# Minibinder design against a DUF4160 domain-containing protein from Vibrionales

Target sequence: MFAIHREYELKNQQDCHAHIQVNPTGNLEFEILESHEHHNTDFSHLSFEFEEGNIKVLGQDQDGKHCDWQLLLAEKDAKELNHLVVLATEQYETLMRDLF

Starting design: HLKFSKKQEKIIEKRFKKQLEKILDEYEKLYENDPEEVENNPELTYDIMKMARDIYKLILEKEAAKQ

Structure prediction before any mutation:
């Protein structure tokens, strides 16, 4: 499995888009196309909140103690991203088993 | 800076080569199934190179952890 790229519209900012890259090496990267803000977060520091009317993807900092960023997405997009992260996590675990 | 013995360097090289062969096999399958998709996707080359570098780093970390 290679990296998967998606572009999602942000729900909290008009005409803003995230280019998201899901890596089988265990991390998610994204850039906000309009601002060039960039983040890289390990899968173990991601969480998804599927609250009606407020669908969020959250990234923790390296220590896992503080929220580093959040993305507000359409439910369809957040569900797709969650599925992609689950698949990539399985590939990452297989890779790590083969390396260690 | 990490320093490895010649024996460790051989182990690192062998493991990395094995993982590169897996990456290339997957790429060949993708190309055989959809050559136009591969040829029209310049990001794929960069993704492969990044994946290889990240895997190499993971191998180095594993060998360093044995000491």
């Amino acid at each position: 499995m290679f990296a998967i790229h998606r572009e999602y519209e942000l729900k909290n900012q008009q005409d803003c888009h995230a280019h998201i890259q899901v890596n089988p090496t265990g991390n998610l990267e994204f850039e906000i196309l309009e601002s060039h803000e960039h983040h890289n977060t390990d899968f173990s520091h991601l969480s998804f909140e599927f609250e009606e009317g407020n669908i969020k993807v959250l990234g923790q900092d390296q220590d896992g103690k503080h929220c580093d960023w959040q993305l507000l997405l359409a439910e369809k997009d957040a569900k797709e991203l969650n599925h992609l992260v689950v698949l990539a996590t399985e590939q990452y675990e297989t890779l790590m088993r083969d390396l260690f | 800076h990490l320093k490895f013995s010649k024996k460790q360097e051989k182990i690192i090289e062998k493991r990395f080569k094995k993982q590169l062969e897996k990456i290339l096999d997957e790429y060949e399958k993708l190309y055989e199934n959809d050559p136009e998709e591969v040829e029209n996707n310049p990001e794929l080359t960069y993704d492969i190179m990044k994946m290889a570098r990240d895997i190499y780093k993971l191998i180095l970390e594993k060998e360093a952890a044995k000491q």

Nothing here is measured: the structures are computed, and every effect on binding is a prediction drawn from those modelled interfaces.

## The two ends of the target chain

Round 1 makes the substitutions D47E and M51K in the binder's helix 3, and the pair is predicted to weaken binding greatly. In the starting design, D47 lies against the target's A3 and H5 and hydrogen-bonds to H5, while M51 rests on the target's F2 and P24. The variant has no reliable modelled placement. A longer acid may overshoot the histidine, and lysine brings a charge to a nonpolar patch, but either could be responsible. The starting design stays.

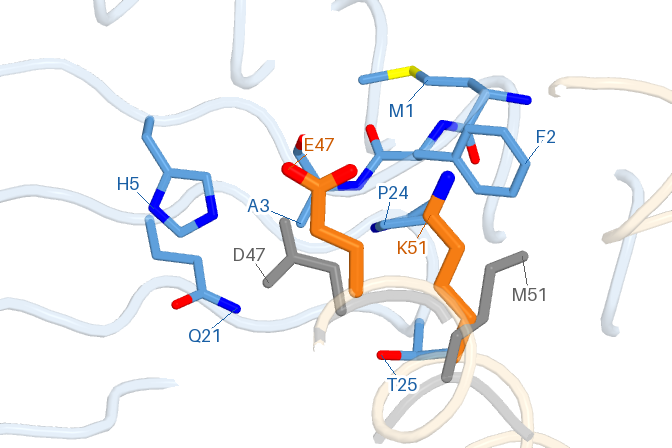
D47E and M51K, laid onto the earlier pose near target F2, A3, H5 and P24, with old side chains in gray, new ones in orange and target residues in blue. These views use one predicted model apiece and draw its polar contacts as dashes; the description keeps to bonds found in a majority of the models.

Round 2 tries Y27P with I59F and scores far below the starting design. Binder Y27, in helix 1, covers the target's F2, and I59, in helix 3, touches the target's L99. With both replaced, the model cannot settle on a binding mode. Proline removes an aromatic contact and probably disturbs the helix, which may obscure whatever the bulkier F59 does. Neither substitution is kept.

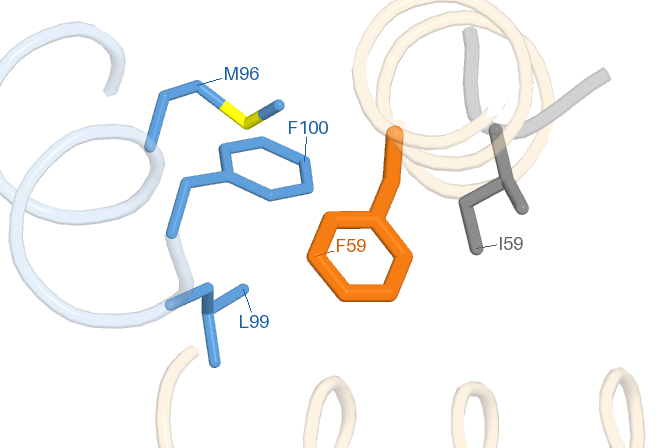
I59F beside target M96, L99 and F100.

In round 3, Q19Y and L58I together are predicted to improve binding. On helix 1, Q19 reaches only the target's L99, whereas Y19 spreads across M1, L95 and L99. On helix 3, position 58 trades the target's M96 for F100. Nearby, binder R15 gains a contact with F100, and K18 now leans on L99 and hydrogen-bonds to the backbone of D98. Binder E43, D54 and I59 lose their packing against the target's H5, T25 and L99, respectively.

A broad aromatic ring plausibly covers these nonpolar side chains better than glutamine, though the gain belongs to the pair. Both substitutions carry forward.

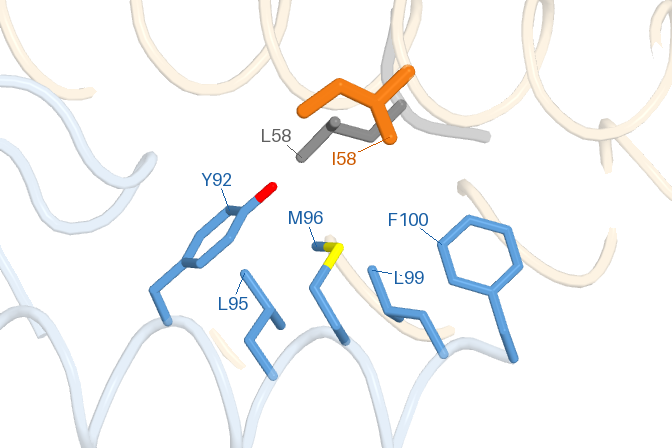
L58I among target Y92, L95, M96, L99 and F100.

Round 4 combines E26K with I59P, which is predicted to impair binding severely. In the best design so far, E26 on helix 1 hydrogen-bonds to the backbone of the target's M1 and lies against M1 and F2, while I59 now meets F100. No dependable pose emerges for the variant. Lysine cannot accept a hydrogen bond as glutamate does, and proline is likely to bend helix 3, so each offers a possible cause. Both are dropped.

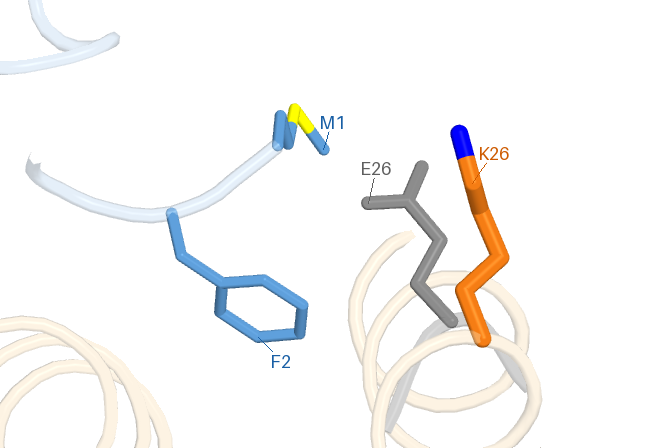
E26K, laid onto the earlier pose, next to target M1 and F2.

## Helix 3 along P24, T25 and F100

Round 5 introduces M51E and K57I, both in helix 3, and scores above the best design so far. By this stage M51 touches only the target's P24, and E51 does the same. Position 57 makes no consistent target contact as lysine or isoleucine. Elsewhere, binder E43 regains its packing against the target's H5, and E26 loses its packing against M1.

These contacts do not explain the gain. Glutamate can evidently offer its carbon stem to the proline, perhaps with its charged tip in water, but K57I could also be acting indirectly. The design takes on both substitutions.

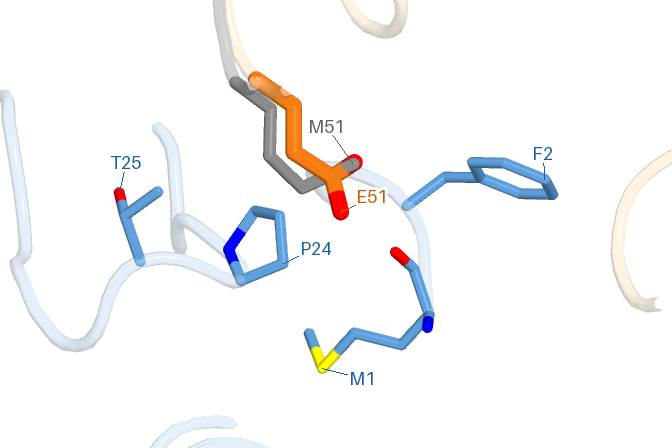
M51E near target M1, F2, P24 and T25.

K18L and I55Q, in round 6, are predicted to be very harmful. Binder K18 supplies the hydrogen bond to the target's D98 backbone and contacts L99, while I55 sits against the target's T25. The variant cannot be placed with confidence. Leucine has no side-chain donor for that bond, and glutamine makes a nonpolar contact site polar; either might destabilize the interface. The round 5 design stands.

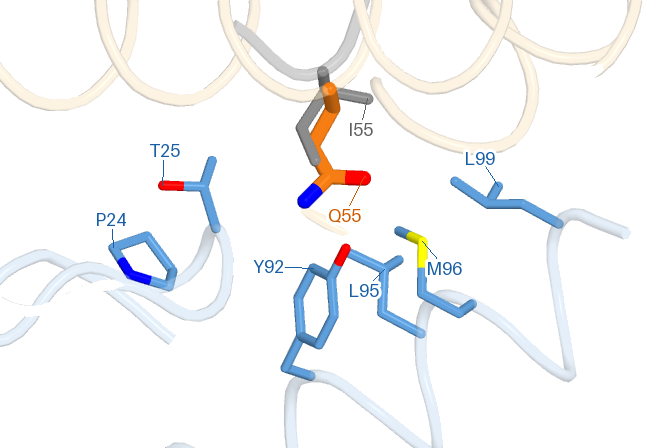
I55Q, laid onto the earlier pose, with target P24, T25, Y92, L95 and L99.

Round 7 changes a single binder residue, K62Y, and is predicted to weaken binding sharply. K62, near the end of helix 3, lies against the target's final residue, F100. With tyrosine there, no convincing pose is found, and this substitution alone accounts for the loss. A rigid ring may fit poorly where a flexible chain can adapt, or the positive charge may matter near the target's C-terminus. K62 is retained.

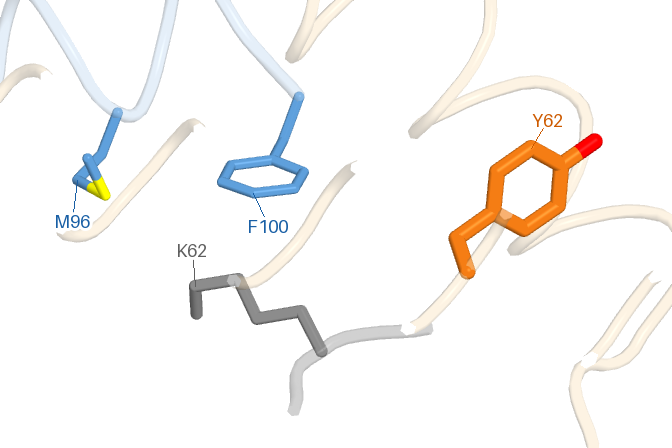
K62Y, laid onto the earlier pose, beside target M96 and F100.

## The surface around P24, E29 and H5

Round 8 pairs E51K with Y56F and scores far below the best design so far. Where E51 touches only the target's P24, K51 also packs against and hydrogen-bonds to N23, and forms a salt bridge with E29. Binder position 56 has no lasting target contact in either form. Further along helix 3, however, E43 loses both its hydrogen bond and its packing with the target's H5, and D47 loses A3.

One reading is that lysine draws the helix toward its new partners at the expense of the H5 region, although Y56F may contribute through the binder's own fold. Neither is adopted.

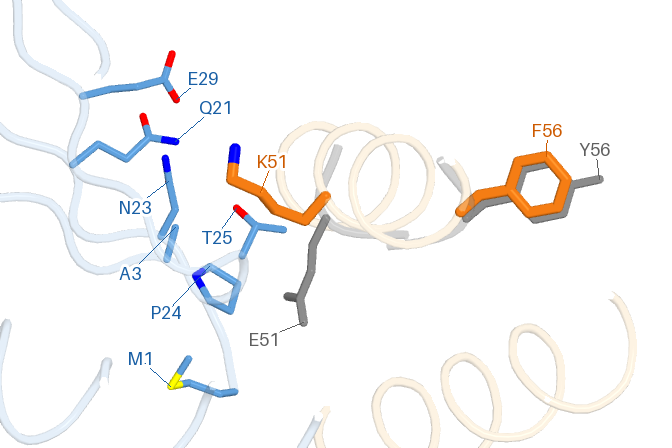
E51K and Y56F, with target Q21, N23, P24, T25 and E29.

Round 9 puts K18L alongside E51K, and a large weakening of binding is predicted. L18 keeps the contact with the target's L99 but gives up the hydrogen bond to the D98 backbone. K51 hydrogen-bonds to the target's N23 and lies along N23, P24 and T25, and binder E26 recovers its packing on M1.

Binder E43 and D47 suffer the same losses at H5 and A3 as in round 8. Because the accompanying substitution differs, K51 is the likely cause of that shift. The pair is set aside.

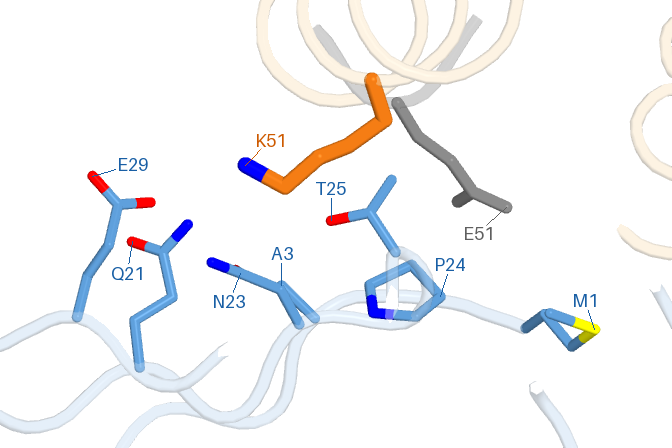
E51K near target A3, N23, P24, T25 and E29.

With K18H and E51W, round 10 is predicted to impair binding heavily. H18 keeps neither of the lysine's contacts with the target's D98 and L99. W51 extends from the target's P24 to M1 and F2, binder D54 and I58 pick up T25, and I59 moves from F100 to L99. Meanwhile, binder R15 loses a hydrogen bond to the L99 backbone, and I23 loses F2.

The tryptophan may wedge the binder into a different seating, while histidine may be too short to hold the target's tail. The best design so far is unchanged.

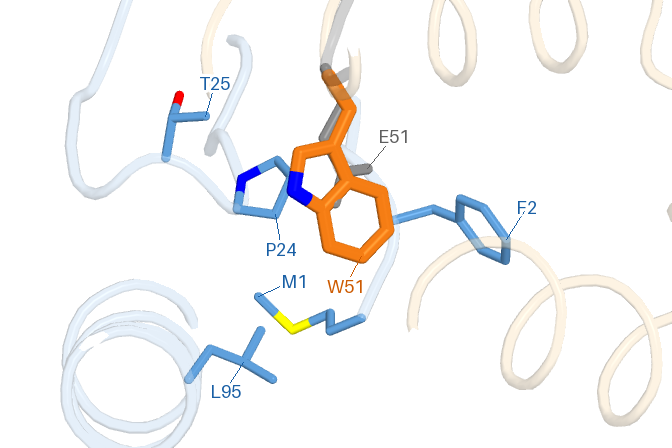
E51W among target M1, F2, P24, T25 and L95.

Round 11 tests K22H with D47L, a pair that scores far below the best design so far. On helix 1, K22 packs against the target's D98 and forms a salt bridge with it; H22, shorter and mostly uncharged, touches L95 instead. L47 only grazes the target's H5, without the aspartate's hydrogen bond or its contact with A3, and binder E43 also lets go of H5. Polar anchors disappear on both helices, which probably explains the drop, and neither substitution is kept.

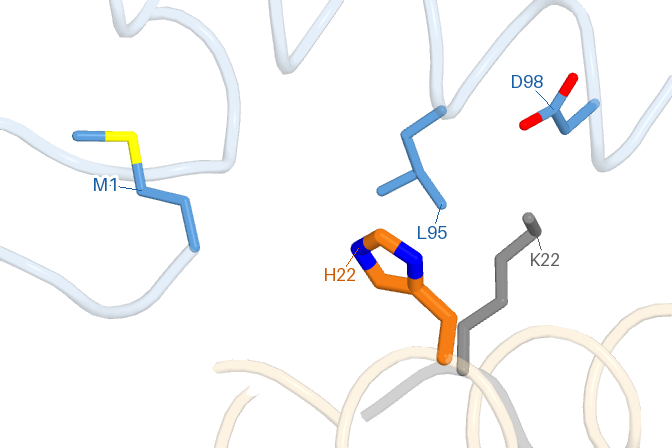
K22H near target M1, L95 and D98.

Round 12 makes E43Q, in helix 3, and is predicted to strengthen binding. E43 both packs against the target's H5 and hydrogen-bonds to it, whereas Q43 keeps only the packing. The contacts therefore do not account for the improvement. Glutamine preserves the shape while removing a negative charge close to binder D47, which might ease repulsion there or toward this acidic target. E43Q carries forward.

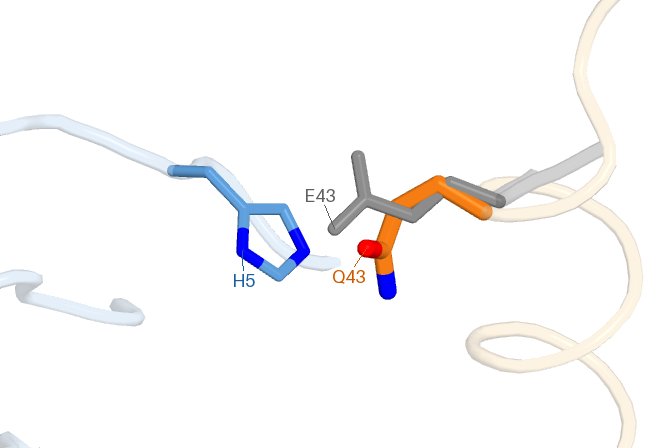
E43Q beside target H5.

## Helix 3 along F2, H5 and P24

In round 13, L44A and E51R are predicted to be strongly harmful. L44 is one of the binder's nonpolar residues around the target's F2, and E51 rests on P24. The model finds no trustworthy arrangement for the variant. Alanine probably leaves a gap beside the phenylalanine, and arginine repeats the long positive side chain already tried at 51. The round 12 design remains in place.

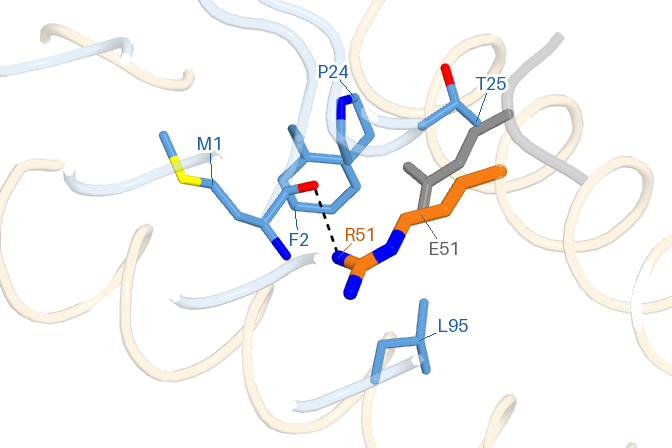
E51R near target M1, F2, P24, T25 and L95.

Round 14 brings D47E together with E51K and scores far below the best design so far. The substitutions replace the binder's hydrogen-bonding partner for the target's H5 and its contact with P24, and the resulting pose is too uncertain to interpret. These same two residues appear in round 1, so the intervening gains do not rescue the combination. It is discarded.

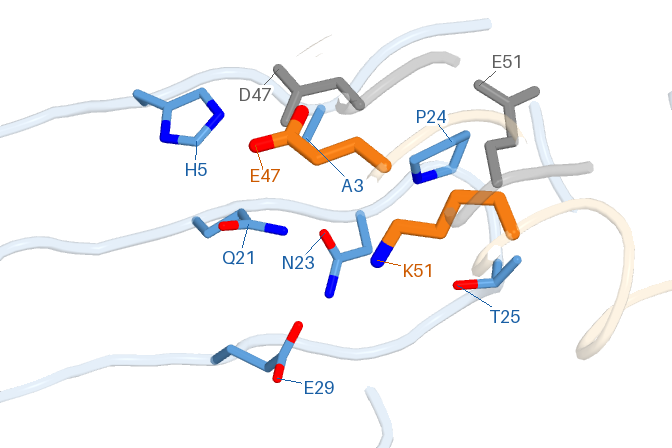
E51K and D47E, with target A3, H5, N23, P24 and E29.

D47Y and I59W make up round 15 and are predicted to weaken binding drastically. D47 normally contacts the target's A3 and H5, and I59 contacts F100. The variant docks in a different pose, where neither Y47 nor W59 stays in contact with the target. Large rings may simply not fit where the compact side chains do. Neither substitution is carried on.

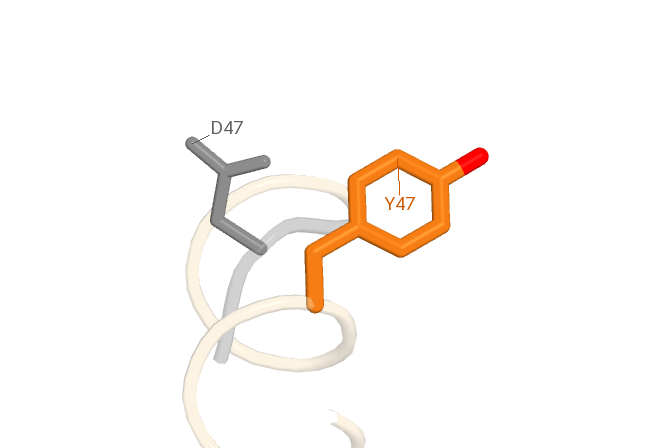
D47Y, with the old binder laid onto the new pose and no target residue close enough to be drawn.

Round 16 applies N40K and L44F and is predicted to impair binding, though less severely than the preceding round. Binder position 40, in helix 2, has no regular target contact before or after. F44 packs against the target's F2, just as L44 does. The contacts leave the decline unexplained; the ring may crowd its neighbours, or the lysine may act indirectly. Both are left out.

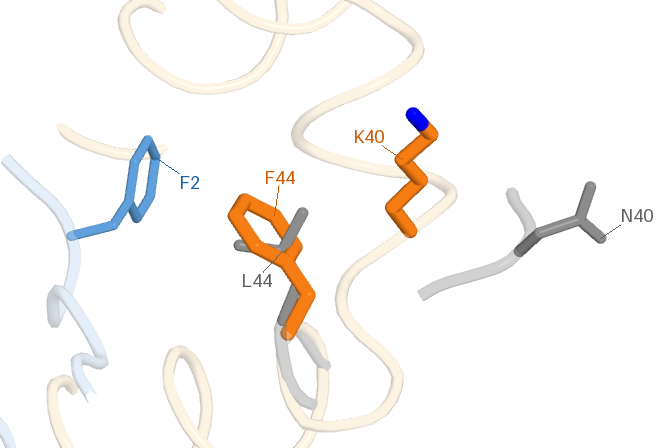
L44F and N40K, with target F2.

## The resulting design and its interface

The best design overall comes from round 12 and carries Q19Y, E43Q, M51E, K57I and L58I. It scores far above the starting design, and its interface is predicted with confidence.

Final design: HLKFSKKQEKIIEKRFKKYLEKILDEYEKLYENDPEEVENNPQLTYDIMKEARDIYIIILEKEAAKQ

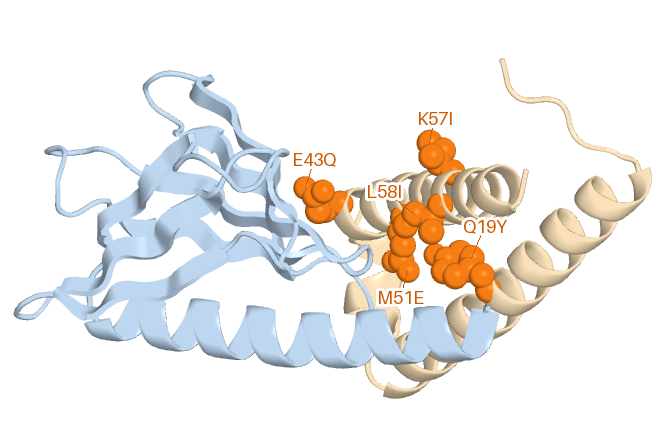
The whole final complex, with the target in pale blue, the binder in pale orange and the side chains that differ from the start as orange spheres.

The predictions favor a binder that holds both ends of the target chain. The target's F2 is surrounded by the aliphatic binder residues I23, L30, L44 and I48, while E26 hydrogen-bonds to the backbone of M1. At the other end, the aromatic Y19 covers the target's L95 and L99, and I58, I59 and K62 meet F100. Long, positive side chains suit this tail: binder R15 and K18 bond to its backbone, and K22 pairs with D98.

Between those ends, the predictions favor a short acid at binder position 47 to hydrogen-bond to the target's H5, with neutral glutamine at 43. Binder K50 pairs with the target's E29, E51 rests on P24, and D54 and I55 lie against T25.

The predictions argue against lysine, arginine or tryptophan at 51, larger residues at 47, aromatic rings at 59 or 62, prolines in the contact helices, and replacing K18, K22 or L44. Only E43Q and K62Y are tested alone, so the other preferences are inferred from paired substitutions. Extra contacts at one position are not enough: the predictions favor side chains that leave the rest of the interface well seated.